Side-chain changes in a nanobody against a Myxococcia Hpt domain

The target was an Hpt domain-containing protein from Myxococcia.

Target sequence: MSERKPPIRSTQEDVPDLVQAIDRFVIGLAERIDAIQDAELQASLAELGRLAGALAGDADRLGYPGLALVARNAVSASTDGKRDAVQDAVVELTEIAQRVRQGHRGAA

Starting nanobody, numbered sequentially along the chain: QVQLVESGGALVQPGGSLRLSCAASGFTFPILAARWYRQAPGKEREWVAGMYVPRGKTSYEDSVKGRFTISRDDARNTVYLQMNSLKPEDTAVYYCNVNGTKRYWGQGTQVTVSS

Here is the predicted structure of the unmutated complex.
Amino acid sequence: MSERKPPIRSTQEDVPDLVQAIDRFVIGLAERIDAIQDAELQASLAELGRLAGALAGDADRLGYPGLALVARNAVSASTDGKRDAVQDAVVELTEIAQRVRQGHRGAA
Amino acid sequence: QVQLVESGGALVQPGGSLRLSCAASGFTFPILAARWYRQAPGKEREWVAGMYVPRGKTSYEDSVKGRFTISRDDARNTVYLQMNSLKPEDTAVYYCNVNGTKRYWGQGTQVTVSS
Repeated sequence: MSERKPPIRSTQEDVPDLVQAIDRFVIGLAERIDAIQDAELQASLAELGRLAGALAGDADRLGYPGLALVARNAVSASTDGKRDAVQDAVVELTEIAQRVRQGHRGAA
Repeated sequence: QVQLVESGGALVQPGGSLRLSCAASGFTFPILAARWYRQAPGKEREWVAGMYVPRGKTSYEDSVKGRFTISRDDARNTVYLQMNSLKPEDTAVYYCNVNGTKRYWGQGTQVTVSS
């Protein structure tokens, strides 16, 4: 099997005011990704766009620019009705989310 | 080079069962999602089942829900479609599709449900 990519840490992890928000975000991330996956599997593109848009905003604010970028790509693909591009973006979200969880507070 | 090979298609009687396999080779990255599609003569290819591998999320097209099961064996790098209670309308060429850096398709395997 191929090597896994490295864990992802927040670019804002040293900002005291954001510590609790980052923790809550990472703890809840798996459920948010699950909901996005369900929306993709059900072809509910409007719901997918809503969920991915909210994720992108939180990711930008909390220092996960790579996650935010992929989430925005999912929004764009869903708006354009491009099912294959949505599928690819959700697969990438899944991968990045695993790395974010690995990088938070104790994976190192 | 990445290759997907479907197998397991056959002629079966209504009510029968088949298990389709999709063997993946040449992958240098983990499979994160897999899907099965089917195409009957003169019809568009339609989605049948899908999964996101890490947490095992699955979904099925309504007409196959409860009868078909998608699964994966990481050790064999193979995706399966277990098909039970087969009906004549399930007759089609079945294709697997997996996601990595791009989408990969197999050649298809014929399933025919007829007396």

All structures and binding outcomes here are predictions, with no experimental measurement behind them.

Once F29S and L32I were made in CDR1, the binder was predicted to grip the target more tightly than the starting nanobody. Position 29 only grazed the target's N-terminus with either side chain. L32 had lain against target V91 and E95, whereas the β-branched isoleucine lay against V91 and T94. Binder R55 gained bonds to target D34, Q37 and D38, although binder R35 lost its salt bridge to E40. Neither change could be credited alone. Both were kept, and this design became the template, the best so far and the basis for further changes.

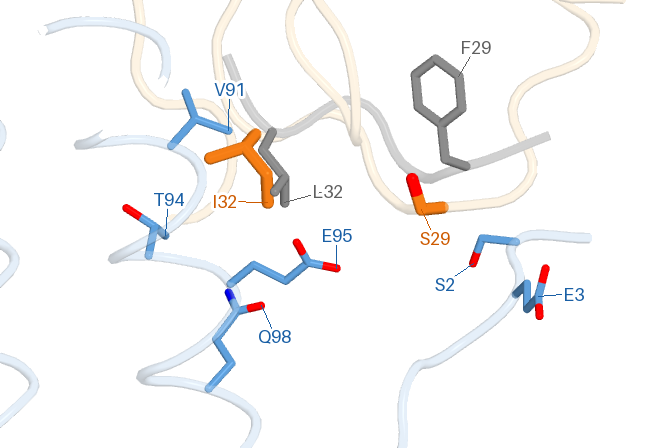
L32I and F29S near target S2, E3, V91, T94 and E95, with old side chains in gray, new ones in orange and target residues in blue. The close-ups each come from a single predicted structure, whose polar contacts are dashed; the text follows the consensus of the predictions, so the two can differ.

The design with S29A and R55Q showed a large loss in predicted affinity against the template. Position 29 remained marginal. In CDR2, R55 had formed salt bridges with target D34 and D38, while the neutral glutamine held only Q37. Removing a positive charge from this acidic patch was the likelier cause.

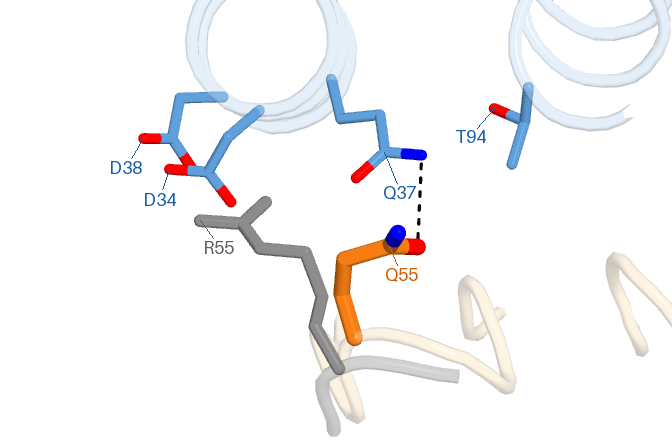
R55Q with target D34, Q37, D38 and T94.

For N99Q in CDR3, predicted binding was about unchanged. Both amides donated a hydrogen bond to target D88 and rested on V91, so the site appeared to accept the extra methylene without benefiting from it. The template kept N99.

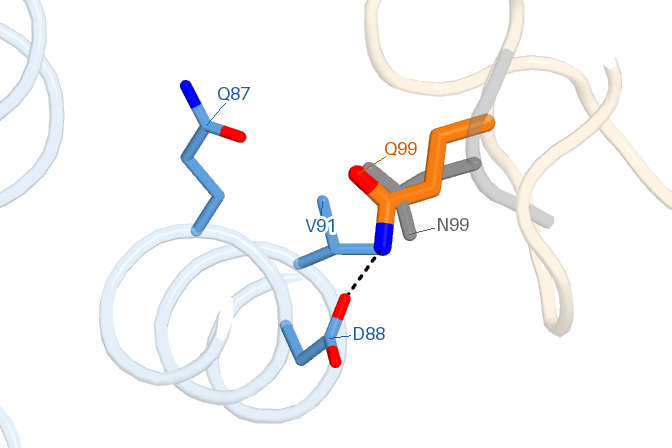
N99Q with target Q87, D88 and V91.

Once G100L was introduced in CDR3, the nanobody became a weaker binder in the model. The glycine had just brushed target V91, and the leucine just brushed E95, so the added hydrophobic bulk found little to cover. Elsewhere, binder R55 lost its D38 salt bridge and two hydrogen bonds, while K57 gained a bridge to D38. The effect may therefore have been indirect.

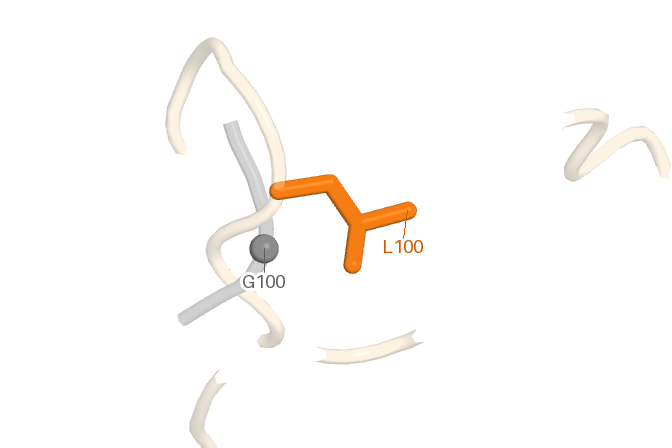
G100L, with no target residue close enough to be drawn.

With Y52N and P54G, both in CDR2, the design ranked far below the template in predicted binding. Y52 had lain against target Q37, E40, L41 and V90 and hydrogen-bonded to E40, whereas P54 had no stable contact. The new design could not be placed reliably on the target. Loss of the broad aromatic surface was a plausible reason, though glycine in place of proline may also have loosened the loop.

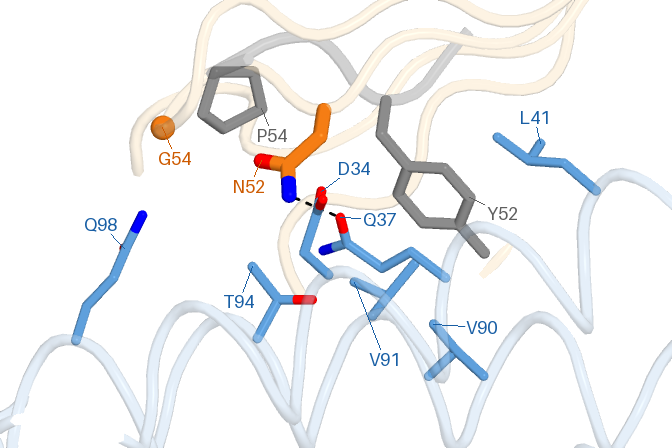
Y52N and P54G with target D34, Q37, L41, V90 and neighboring residues.

G50R in CDR2, together with N99D, was predicted to be unfavorable for binding. Where glycine had scarcely reached target L41, the arginine formed a salt bridge with E40 but also approached the positive R83. D99 stayed on V91 and lost the hydrogen bond to D88, as expected when one carboxylate faces another. The binder shifted, and its R55 lost several bonds. Either pairing of like charges could have outweighed the new bridge.

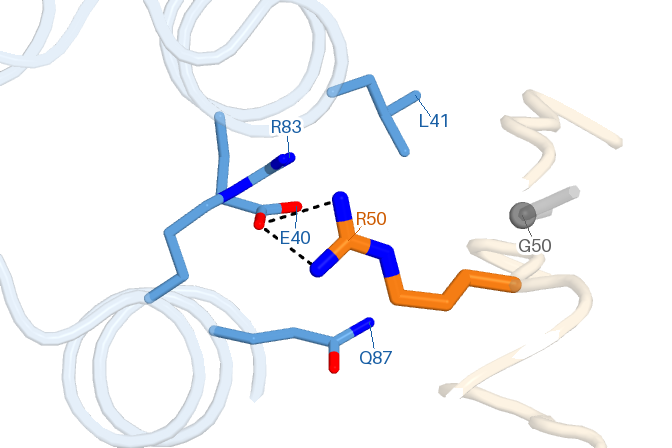
G50R with target E40, L41, R83 and Q87.

Once G100T was made, the binder was expected to hold the target more tightly than the template did. Like the glycine, the threonine hardly met target V91, so its own contacts did not explain the gain. However, binder T101 now rested on target E95, and framework Y37 hydrogen-bonded to target D84. A small β-branched residue may have settled CDR3 in a way that leucine had not. This design became the template.

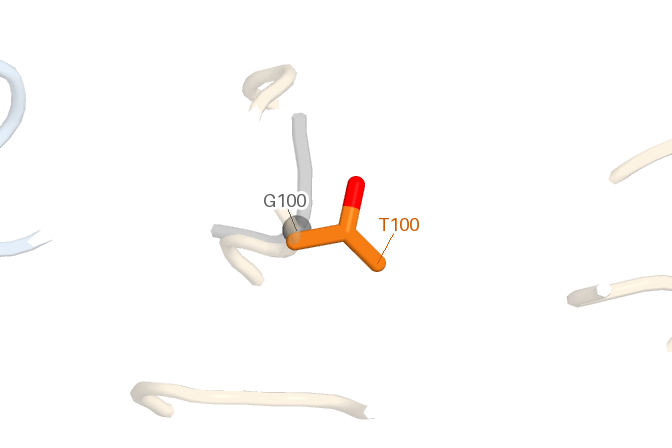
G100T, with no target residue near enough to appear.

The design with Y52K and R55G showed a large drop in computed affinity. The binder moved, and K52 took over much of the former role of R55, bridging to target D34 and D38 and bonding to Q37, while G55 made no lasting contact. The tyrosine's contacts with L41 and V90 were gone, and binder I32 left V91. Supplying the charge from position 52 apparently could not replace having both the ring and the arginine.

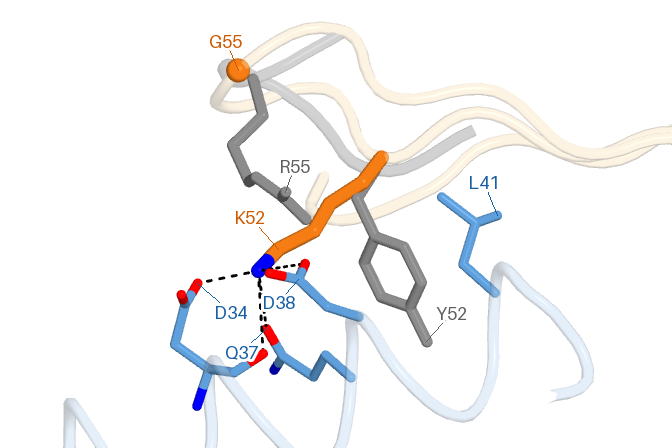
Y52K and R55G with target D34, Q37, D38 and L41, the old binder laid onto the new pose.

For I32Y with Y52W, the prediction was weakened binding. Y32 retained the isoleucine's contacts with target V91, T94 and E95 and added a hydrogen bond to Q98. W52 retained all the tyrosine's partners and also reached V91. The contacts did not account for the loss, although two enlarged residues meeting at V91 may have crowded each other.

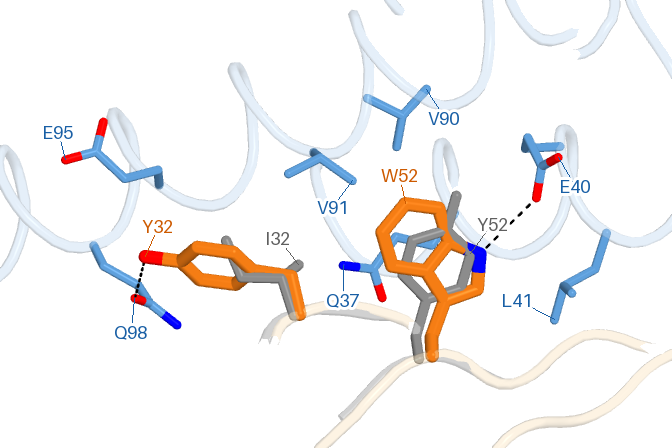
Y52W and I32Y with target Q37, E40, L41, V90, V91, E95 and Q98.

Once P30T in CDR1 and Y52L were introduced, the nanobody became a much weaker binder by prediction. Position 30 had no stable contact before or after. L52 still touched target Q37 and L41 but lost V90 and E40, suggesting that a hydrophobic side chain without the reach and flat face of a ring was insufficient.

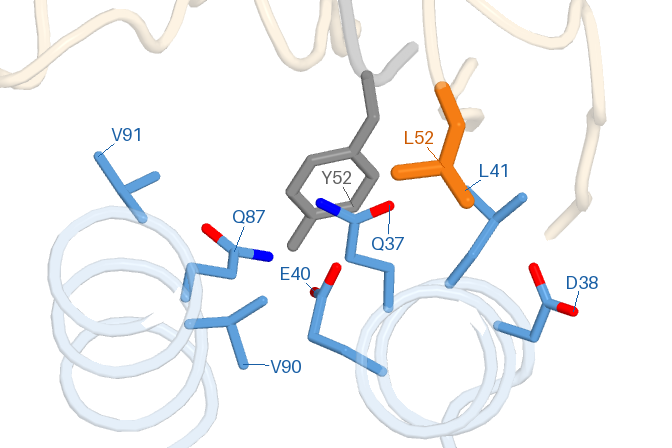
Y52L with target Q37, E40, L41, V90 and surrounding residues.

With T101S and R103K in CDR3, the design ranked alongside the template as a predicted binder. R103 had bridged target D84 and D88 and hydrogen-bonded to Q87 and the D84 backbone. Lysine, with fewer hydrogen-bond donors, kept only the D88 bridge. Meanwhile S101 stayed on E95 and gained contacts with target E3 and K5, and the CDR1 backbone bonded to E3 and R4. Gains and losses may have cancelled, and neither change was kept.

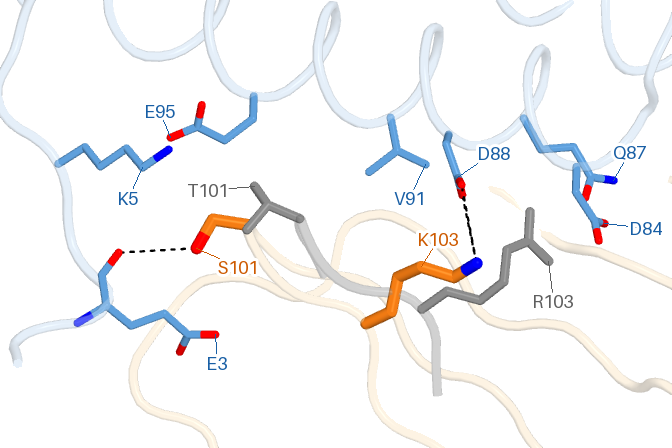
R103K and T101S with target E3, K5, D84, Q87, D88 and E95.

S29L with A34V, both in CDR1, was computed to be neutral for binding. The leucine lay against target E3 and R4, which the serine had not steadily touched, and binder position 34 stayed out of contact. Packing against this probably flexible N-terminal tail seemed to be worth little, and the template stood.

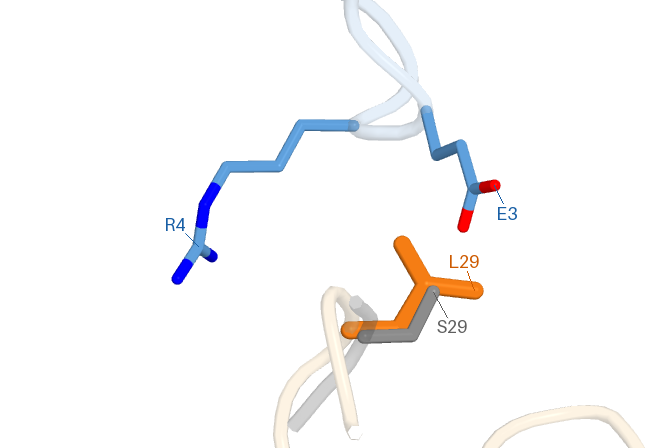
S29L with target E3 and R4.

Once P30R and Y52F were made, the binder was predicted to grip about as tightly as the template. R30 found no steady partner. F52 lost the hydrogen bond to target E40 but preserved the packing on Q37, L41 and V90, which suggested that the ring mattered more than its hydroxyl. The template kept P30 and Y52.

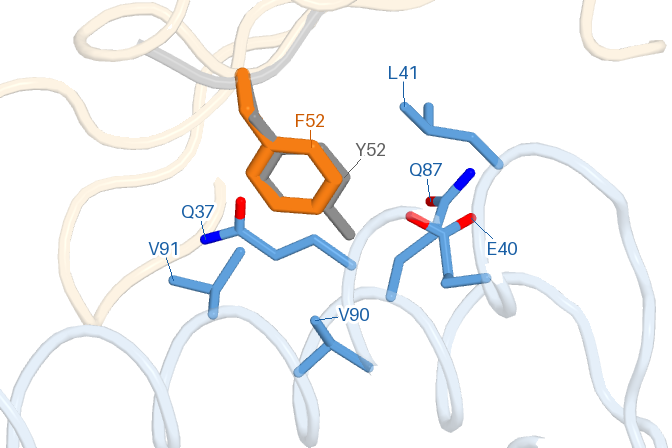
Y52F with target Q37, E40, L41, V90 and nearby residues.

The design with T28Y and I32H in CDR1 showed a large loss in modelled affinity. Y28 merely skimmed the first three target residues, much as threonine had skimmed S2. H32 kept V91 and E95 but lost T94, the binder shifted, and its R103 lost the bond to Q87. A polar ring may have suited this partly nonpolar surface poorly, though the two changes were not separated.

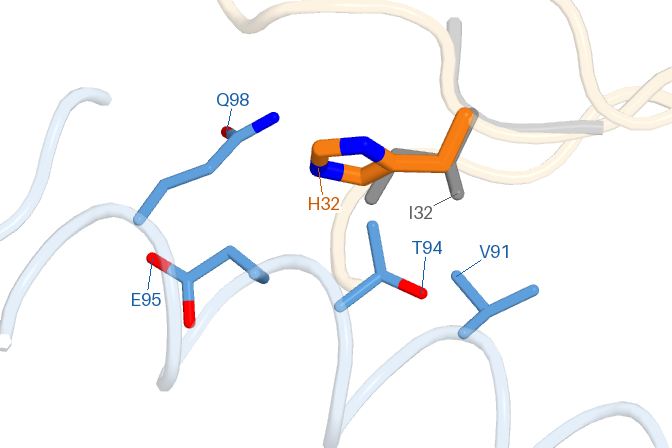
I32H with target V91, T94, E95 and Q98.

For Y52L with T58I in CDR2, predicted binding was greatly weakened. Position 58 remained at the fringe of target L41, and L52 again lost E40 and V90. The binder shifted, breaking the contacts of its I32 with T94, its Y37 with D84 and its S59 with the L41 backbone. A second large loss with a different accompanying change pointed to the leucine.

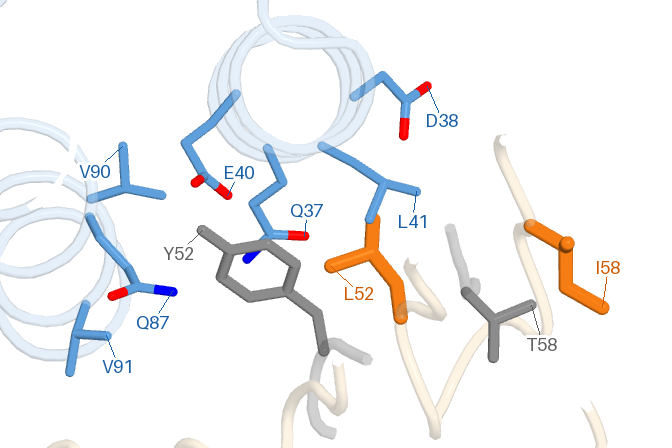
Y52L and T58I with target Q37, E40, L41, V90 and their neighbors.

Once S29F and T101S were introduced, the model made the nanobody a much weaker binder. The restored phenylalanine only brushed target S2 and E3, and S101 lost the threonine's contact with E95. Binder Y37 lost its bond to D84, and R55 its bonds to Q37 and D38. Since S101 had been tolerated alongside R103K, the phenylalanine or the particular combination may have been responsible.

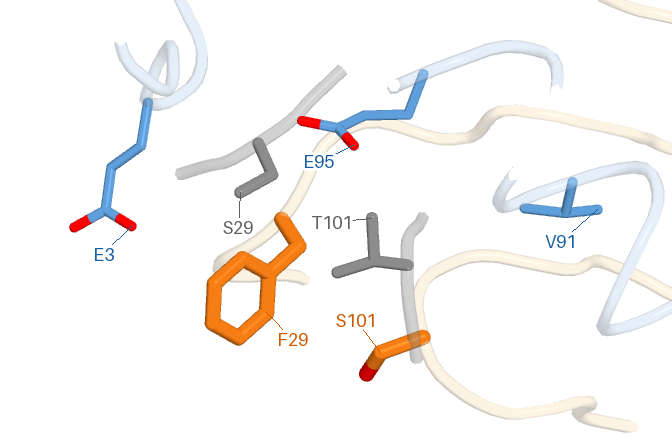
S29F and T101S with target E3, V91 and E95.

With Y52T and R103L, the design fell far below the template in predicted binding, and no reliable bound arrangement emerged. It lacked both the ring that had covered target L41 and V90 and the charge that had paired with D84 and D88. Either loss could have mattered.

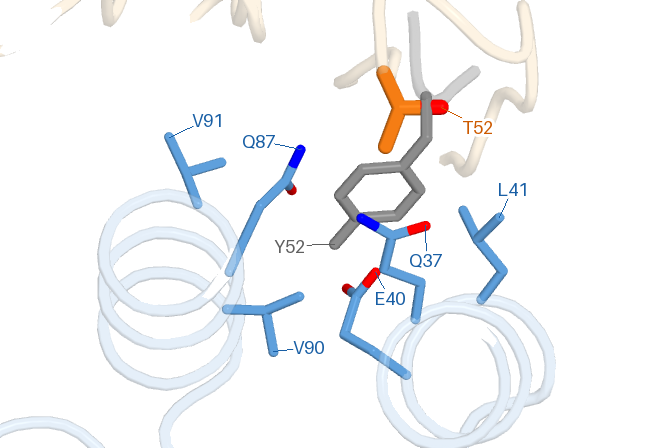
Y52T with target Q37, E40, L41, Q87, V90 and V91.

G50S with Y52S was predicted to be highly unfavorable for binding. Again the binder's position on the target was uncertain. G50 had made little contact, so the likelier cause was that a small polar residue at 52 could not cover target Q37, L41 and V90 as tyrosine had.

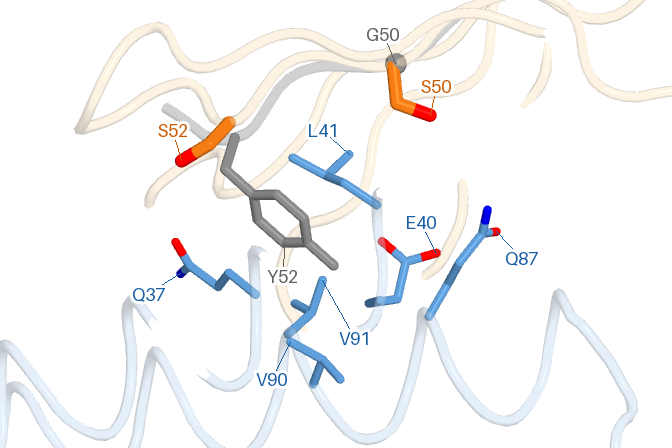
Y52S and G50S, laid onto the earlier design's pose, with target Q37, E40, L41 and V90.

Once P54R and N99Q were made, the binder was predicted to hold the target more tightly than the template. R54 formed a salt bridge with target D34, where proline had made no stable contact, although neighboring R55 lost its hydrogen bond to Q37. Q99 preserved the contacts with D88 and V91. Because N99Q alone had been neutral on an earlier template, the added charge probably supplied the gain. Both changes were kept.

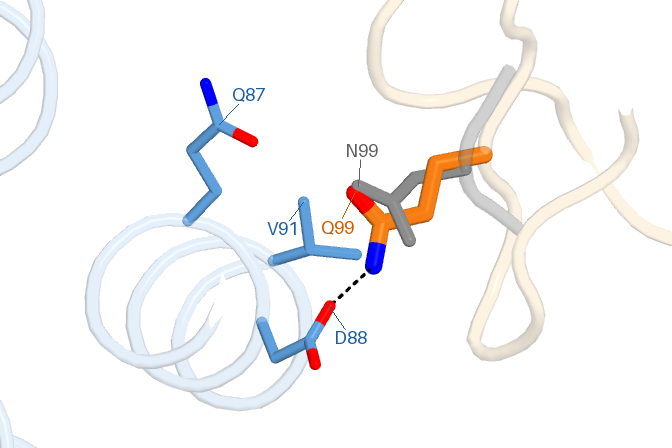
N99Q beside target Q87, D88 and V91.

This last design was the best overall. It carried F29S, L32I, P54R, N99Q and G100T, ranked far above the starting nanobody in predicted binding, and had a confidently modelled interface.

Final sequence: QVQLVESGGALVQPGGSLRLSCAASGFTSPIIAARWYRQAPGKEREWVAGMYVRRGKTSYEDSVKGRFTISRDDARNTVYLQMNSLKPEDTAVYYCNVQTTKRYWGQGTQVTVSS

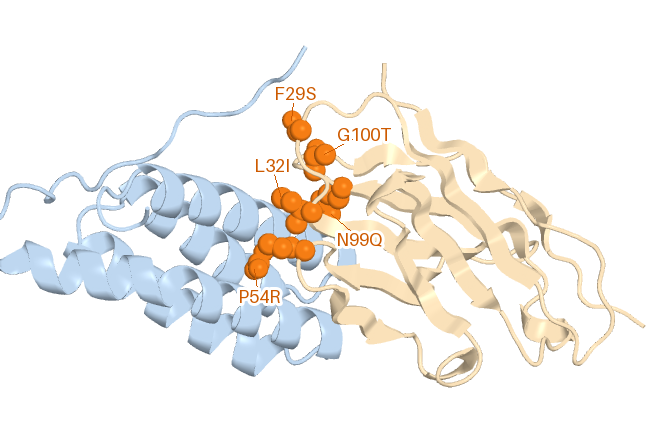
The final complex, with the target in pale blue, the binder in pale orange and side chains that differ from the start as orange spheres.

Taken together, the predictions favored a binder that covered the target's exposed nonpolar residues and met the flanking aspartates with positive charge. Binder position 52 called for tyrosine or phenylalanine over target Q37, L41 and V90, and isoleucine at 32 suited V91, T94 and E95. Arginines at 54 and 55 served the D34 and D38 patch. R103 served D84 and D88, with lysine tolerated in one pairing. An amide at 99 bonded to D88, and threonine was preferred at 100 despite making little contact. Binder R35, Y37, W47, S59 and T101 supplied supporting contacts.

The predictions disfavored every design with a nonaromatic residue at 52, an uncharged residue at 55 or a ring at 32, as well as the one combining arginine at 50 with aspartate at 99. All of these came from paired changes, so the individual assignments remained inferences. Leucine at 100 was unfavorable on its own, and extra contacts with the target's N-terminal tail brought no predicted advantage.